The target is a DUF4352 domain-containing protein.

Target sequence: MAASQPAPLKIVGAGEEVDTGRWRVAATGAGFKPADAKAAGYLDRQNLLFVRLRFTNLSAASSNAYVSVASLDLPADGLEAPTYLLARDGAMVFDLHPDMPEDVVAAWKWPEGRAVPQTLRVTFAGQLYKRRDNLYGAPGWFPADPAAAVDLPVKTVAAQ

Starting minibinder sequence: RKFSPNTIQTVLMGPSPENEARFERLLARFKSPEDKALLRRVFEKMKGKSLEERRAIVHKNLMQ

Modelled complex:
């Protein structure tokens, strides 16, 4: 028998909710917006790879810690952090309040010339709350093993 | 003096363990010491502020 190993990464379906400890999250779709496709405001004239997400804050305090939950399983070279927008109106997302589900779009500025994947894996990071396990005695949220991943087809947005 | 929506959002989110690394990576992409200093000053002002207060600080310092 081999030594203990990390559990295999759980793969979930599109729209399936995952409990990451601090956040309940689902990824419902992925797409690509070419720079020449029309978009409002600051989405205009940029190549964007985007993921539609639903977050529910499972903690007791409003937080922007959702920024650490979703990552793309692909080479990170040249990728900046994504911009988070409310799906309903494109407004910038700030803190999310406890127990209030929100649909957001995470949008990555996509490097010029980089091939757009046909299928995208999104990985959801885990977090654990520790009351007593702290070098300095303070409680808090700590990184944990990835909670799950989801594979999404990438659909290119056509010109309007 | 126009900053991208990604820059504005990162500043508005303010200091936190999760956002500090994101902010430092953002600053590394700026060449202007003036812009870096301005962005850091505004970022630090977000601590303890309501969203309404944060938006006012951004409007006063980054959008004029």

Every structure and every effect on binding described here comes from computation, not from experiment.

Q: Binder M13, in helix 1, packs against target N64, Y66 and V67, and its backbone hydrogen-bonds to N64. Is predicted binding enhanced by M13L?

A: Yes, enhanced, and this mutant becomes the incumbent. L13 keeps its contacts with target N64 but trades Y66 and V67 for F94. Binder S16 and E18 gain hydrogen bonds to target N64 and Q127, respectively. The shorter, branched leucine may seat this region more snugly.

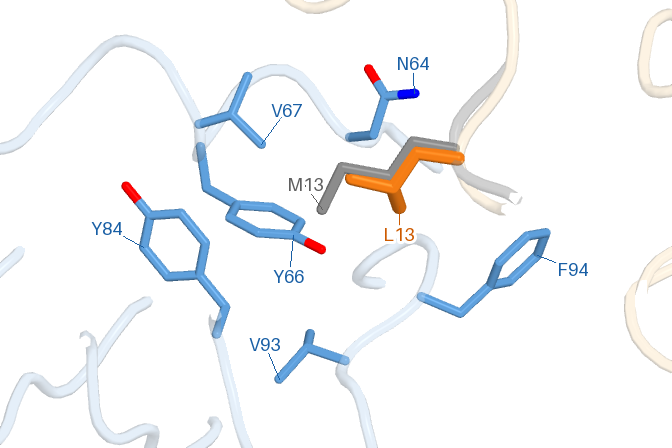
M13L is shown with the old side chain in gray, the new one in orange, and target N64, Y66, V67, Y84, V93 and F94 in blue. The close-ups each come from a single predicted structure, whose polar contacts are dashed; the discussion ignores those that don't recur across predictions.

Q: Binder R55, in helix 4, has no lasting contact with the target. Is predicted binding increased, decreased or unchanged by R55K?

A: Essentially unchanged, so the incumbent stays. K55 also lacks a steady partner, and it preserves the positive charge.

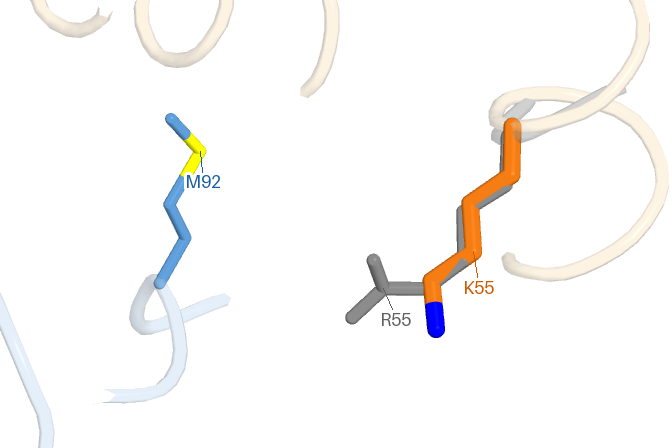
R55K is shown with target M92.

Q: Binder R22, in helix 2, rests against target A81 and hydrogen-bonds to the backbone of P82. How would you summarise the consequence of R22Q?

A: Greatly reduced binding is predicted. Q22 still meets target A81, but the bond to P82 disappears, as does the one from binder N6 to target T83. Glutamine is probably too short to stand in for arginine.

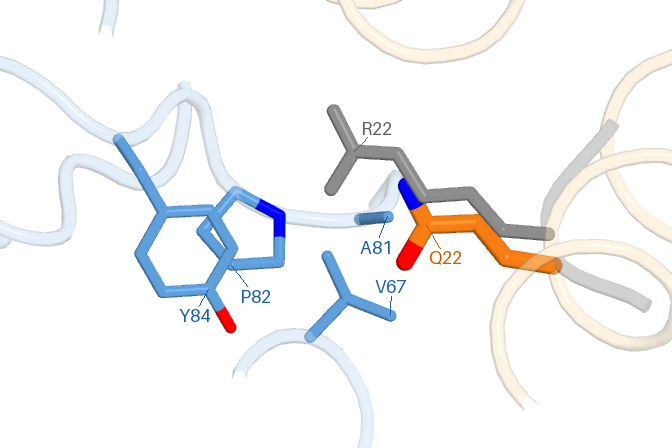
R22Q is shown with target V67, A81, P82 and Y84.

Q: Binder R29, in helix 2, lies against target E80, and binder L51, in helix 4, against target F94. What do you predict for target engagement with R29F/L51I?

A: Probably much weaker engagement. The mutant cannot be placed reliably on the target. An aromatic ring may suit acidic E80 poorly, or isoleucine may fit badly beside F94, but the effects cannot be separated.

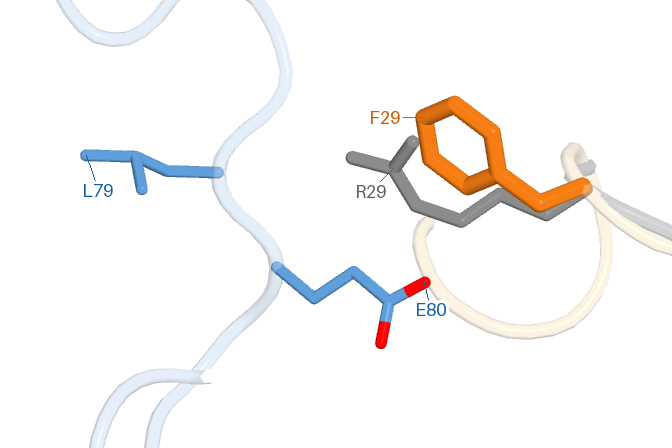
R29F is overlaid on the earlier design's pose, with target L79 and E80.

Q: Binder T10, in helix 1, and N61, in helix 4, make no steady target contact. Plainly, does T10I/N61H help or harm predicted binding?

A: Neither, really. I10 only grazes target A81, and H61 stays free. Binder L12 and R22 pick up packing with target F94 and V67, respectively, while binder E18 loses its bond to target Q127. These shifts may offset one another.

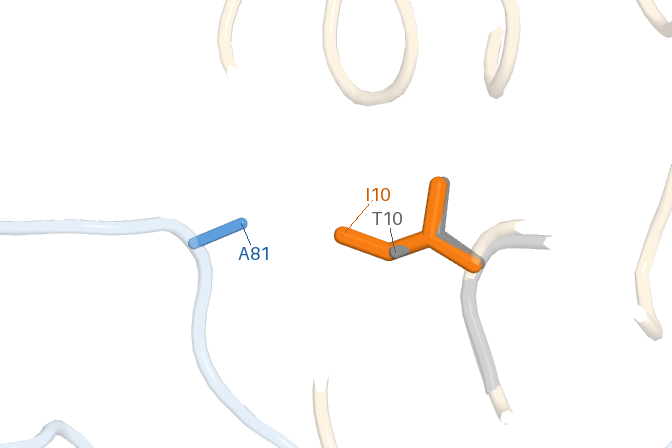
T10I is shown with target A81.

Q: Binder Q9, in helix 1, hydrogen-bonds to the backbone of target Y84 and V93 and packs against Y84 and M92. Binder R54, in helix 4, leans on target F94. How would you characterise the impact of Q9L/R54Y on the bound state?

A: The bound state is predicted to be strongly destabilised, and no dependable pose emerges. Leucine's side chain cannot make glutamine's hydrogen bonds, though either edit could be responsible.

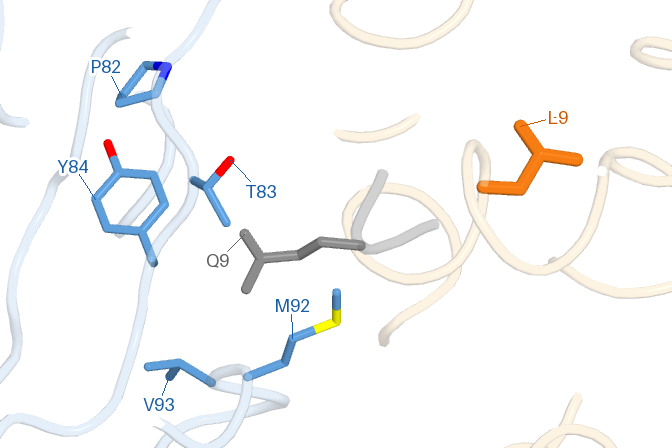
Q9L is overlaid on the earlier design's pose, with target P82, T83, Y84, M92 and V93.

Q: Binder R54 lies against target F94 in the incumbent. Is predicted binding enhanced by R54F alone?

A: No, greatly diminished, and the binder's placement becomes uncertain. This single edit shows that position 54 is sensitive. Arginine's flexibility or charge may supply something that a rigid ring cannot, even beside another aromatic.

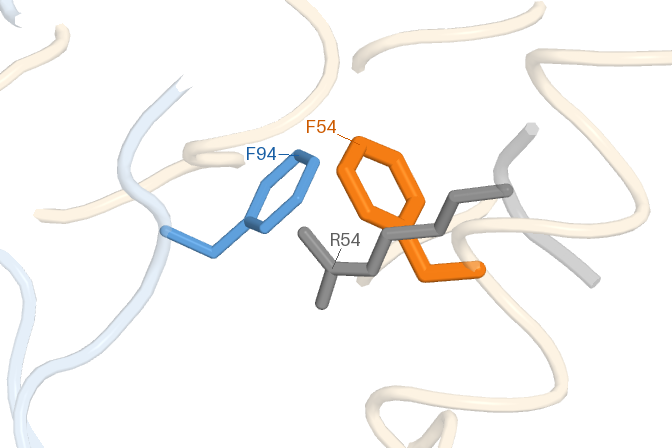
R54F is shown with target F94.

Q: Binder L13 touches target N64 and F94, with a backbone hydrogen bond to N64. Would you classify predicted binding with L13V as increased, decreased or unchanged?

A: Decreased, sharply, with no trustworthy pose. Valine is shorter than both leucine and methionine and branches next to the backbone, so it may fail to reach the target or may unsettle the helix.

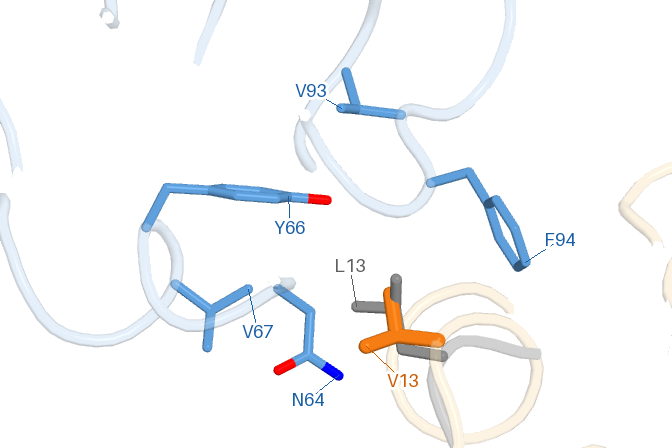
L13V is shown with target N64, Y66, V67, V93 and F94.

Q: Binder N6, in helix 1, hydrogen-bonds to target T83 and the backbone of A81 and P82. Binder R22 also contacts those last two residues. What is the binding consequence of N6L/R22W, in brief?

A: Much reduced binding is expected, and the complex has no convincing arrangement. Largely nonpolar side chains probably serve this stretch of target backbone poorly, although neither edit is tested alone.

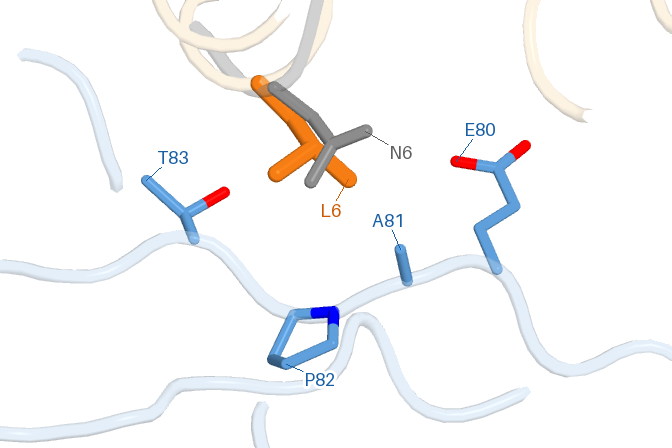
N6L is overlaid on the earlier design's pose, with target E80, A81, P82 and T83.

Q: Binder N6 bonds to target A81, P82 and T83, whereas binder N61 has no steady partner on the target. What do you predict for engagement with N6S/N61E?

A: Probably stronger engagement, and both edits join M13L in the incumbent. S6 hydrogen-bonds to the backbone of target A81 and uses its own backbone to bond to T83. Binder S4 gains a hydrogen bond to target E80, while E61 remains unengaged. A small polar residue may let helix 1 settle closer, but a contribution from E61 cannot be excluded.

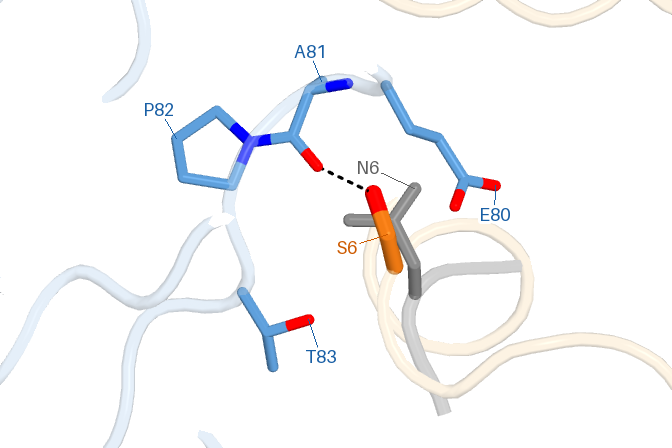
N6S is shown with target E80, A81, P82 and T83.

Q: Binder F30 and S50 sit in loops without lasting target contacts. Does F30Y/S50T help or harm predicted binding?

A: Neither, really, so the incumbent stands. Neither new side chain engages the target. Binder S6 gains a bond to target E80, and binder L26 packs against target E80 and A81, yet these additions bring no clear benefit.

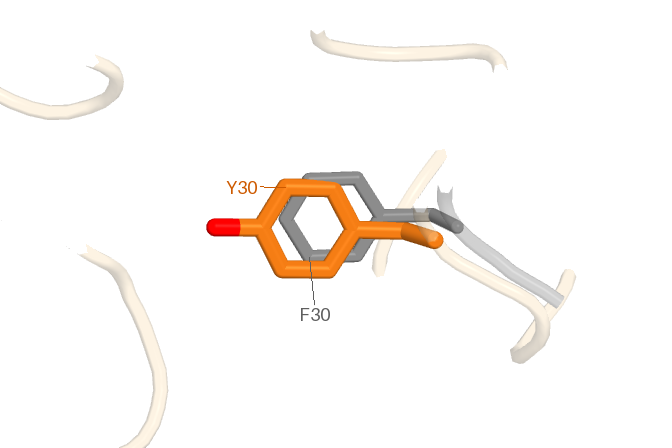
F30Y is shown, with no target residue near enough to draw.

Q: Binder K45, in helix 3, does not steadily touch the target. How does K45R affect the bound state?

A: The modelled bound state is about as stable as before. R45 makes no lasting contact either, and exchanging positive residues away from the interface probably matters little.

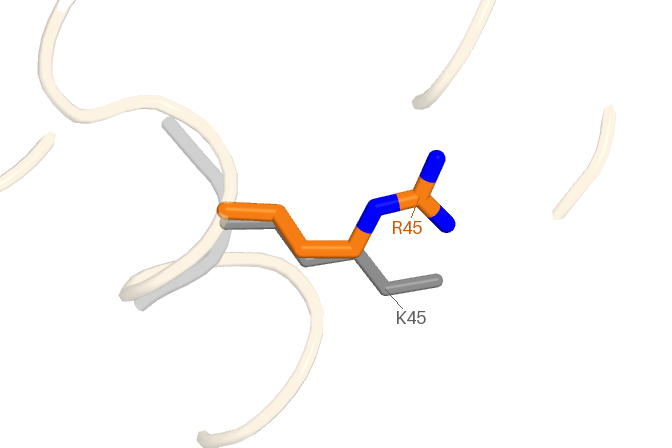
K45R is shown, with no target residue in range.

Q: Binder R29 rests on target E80, while binder H59, in helix 4, has no steady target contact. Is predicted binding increased, decreased or unchanged by R29G/H59D?

A: Essentially unchanged. G29 gives up the contact, D59 makes none, and binder S6 gains a hydrogen bond to target E80. The arginine appears dispensable here, perhaps because that bond compensates.

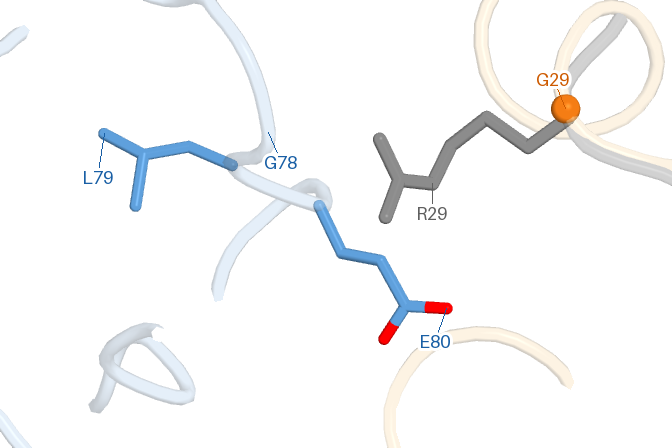
R29G is shown with target G78, L79 and E80.

Q: Binder loop residue S50 has no regular partner on the target. How would you summarise the consequence of S50T by itself?

A: Predicted binding is about the same. T50 likewise stays out of contact, so its extra methyl group seems easily accommodated.

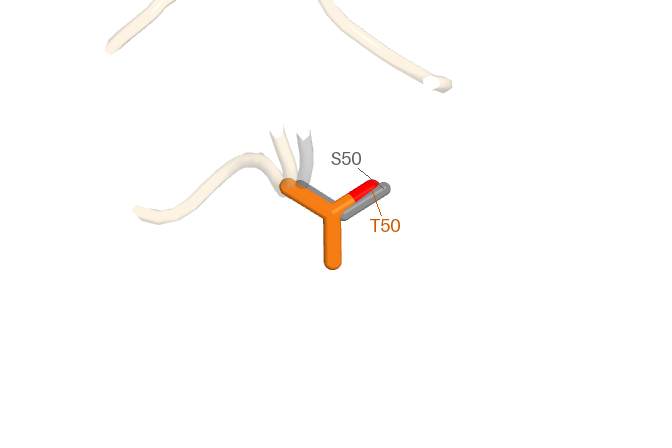
S50T is shown, with no target residue close enough to appear.

Q: Binder loop residues S32 and K47 also lack steady target contacts. What do you predict for engagement with S32D/K47E?

A: Probably no change in engagement. Neither acidic replacement takes hold of the target, which suggests that these loops tolerate negative charge.

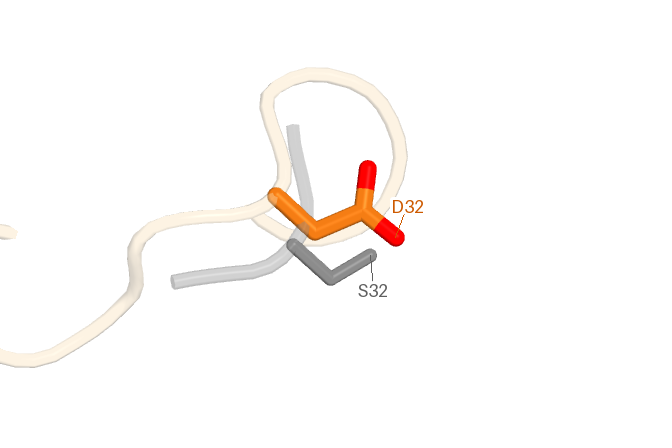
S32D is shown, with no target residue nearby.

Q: Binder E18, in helix 2, forms a salt bridge with target R22, hydrogen-bonds to Q127 and packs against A65 and S68. Binder R29 touches target E80. Does E18H/R29H help or harm predicted binding?

A: It harms it greatly. Neither histidine keeps a steady target contact. Since the mutant containing R29G is tolerated, losing E18's charge pairing is the likelier cause, though these edits are not separated.

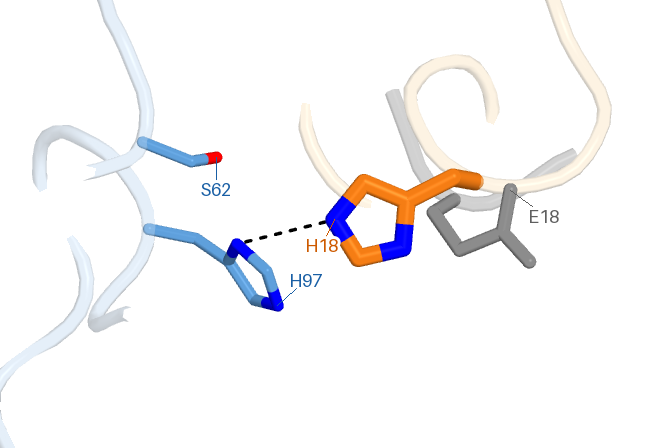
E18H is shown with target S62 and H97, with the old binder overlaid on the new pose.

Q: In the binder's loops, S4 hydrogen-bonds to target E80 and G14 just brushes target N64. How would you characterise the impact of S4K/G14S on the bound state?

A: The bound state is predicted to be strongly destabilised. The binder adopts a different pose, where neither K4 nor S14 holds a target contact. Lysine may be too long to replace serine despite E80's opposite charge, or the loop may need glycine's flexibility.

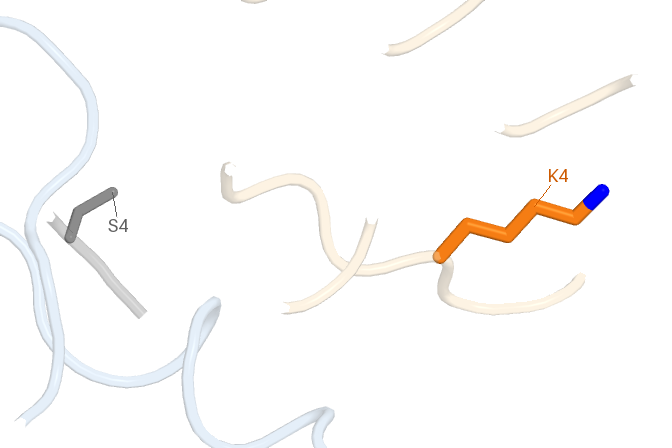
S4K is shown with the old binder overlaid on the new pose and no target residue near enough to draw.

The best design overall is N6S/M13L/N61E. It is predicted to bind far better than the starting design, and its interface is modelled with confidence.

Final sequence: RKFSPSTIQTVLLGPSPENEARFERLLARFKSPEDKALLRRVFEKMKGKSLEERRAIVHKELMQ

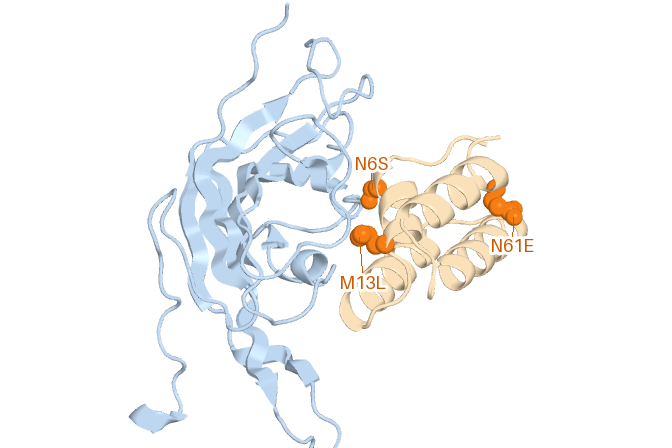
The final complex is shown with the target in pale blue, the binder in pale orange, and side chains that differ from the start as orange spheres.

Along target E80 to Y84, the predictions favor polar binder residues that hydrogen-bond largely to backbone: small serines at positions 4 and 6, glutamine at 9 and a long arginine at 22. Around target M92 and F94, they favor packing by binder I8, Q9, L13, L51 and R54, with leucine preferred to methionine and valine at 13. Binder L13 and S16 hydrogen-bond to target N64, and an acidic side chain at binder position 18 pairs with target R22. The preferences at 13, 22 and 54 rest on single edits, while the others are inferred from contacts or paired edits.

The predictions argue against shortening binder L13 or R22 and against an aromatic residue at 54. Less directly, they disfavor nonpolar replacements at 6 and 9, losing the charge at 18, and the pairs R29F/L51I and S4K/G14S. Edits confined to positions outside the interface leave predicted binding much the same.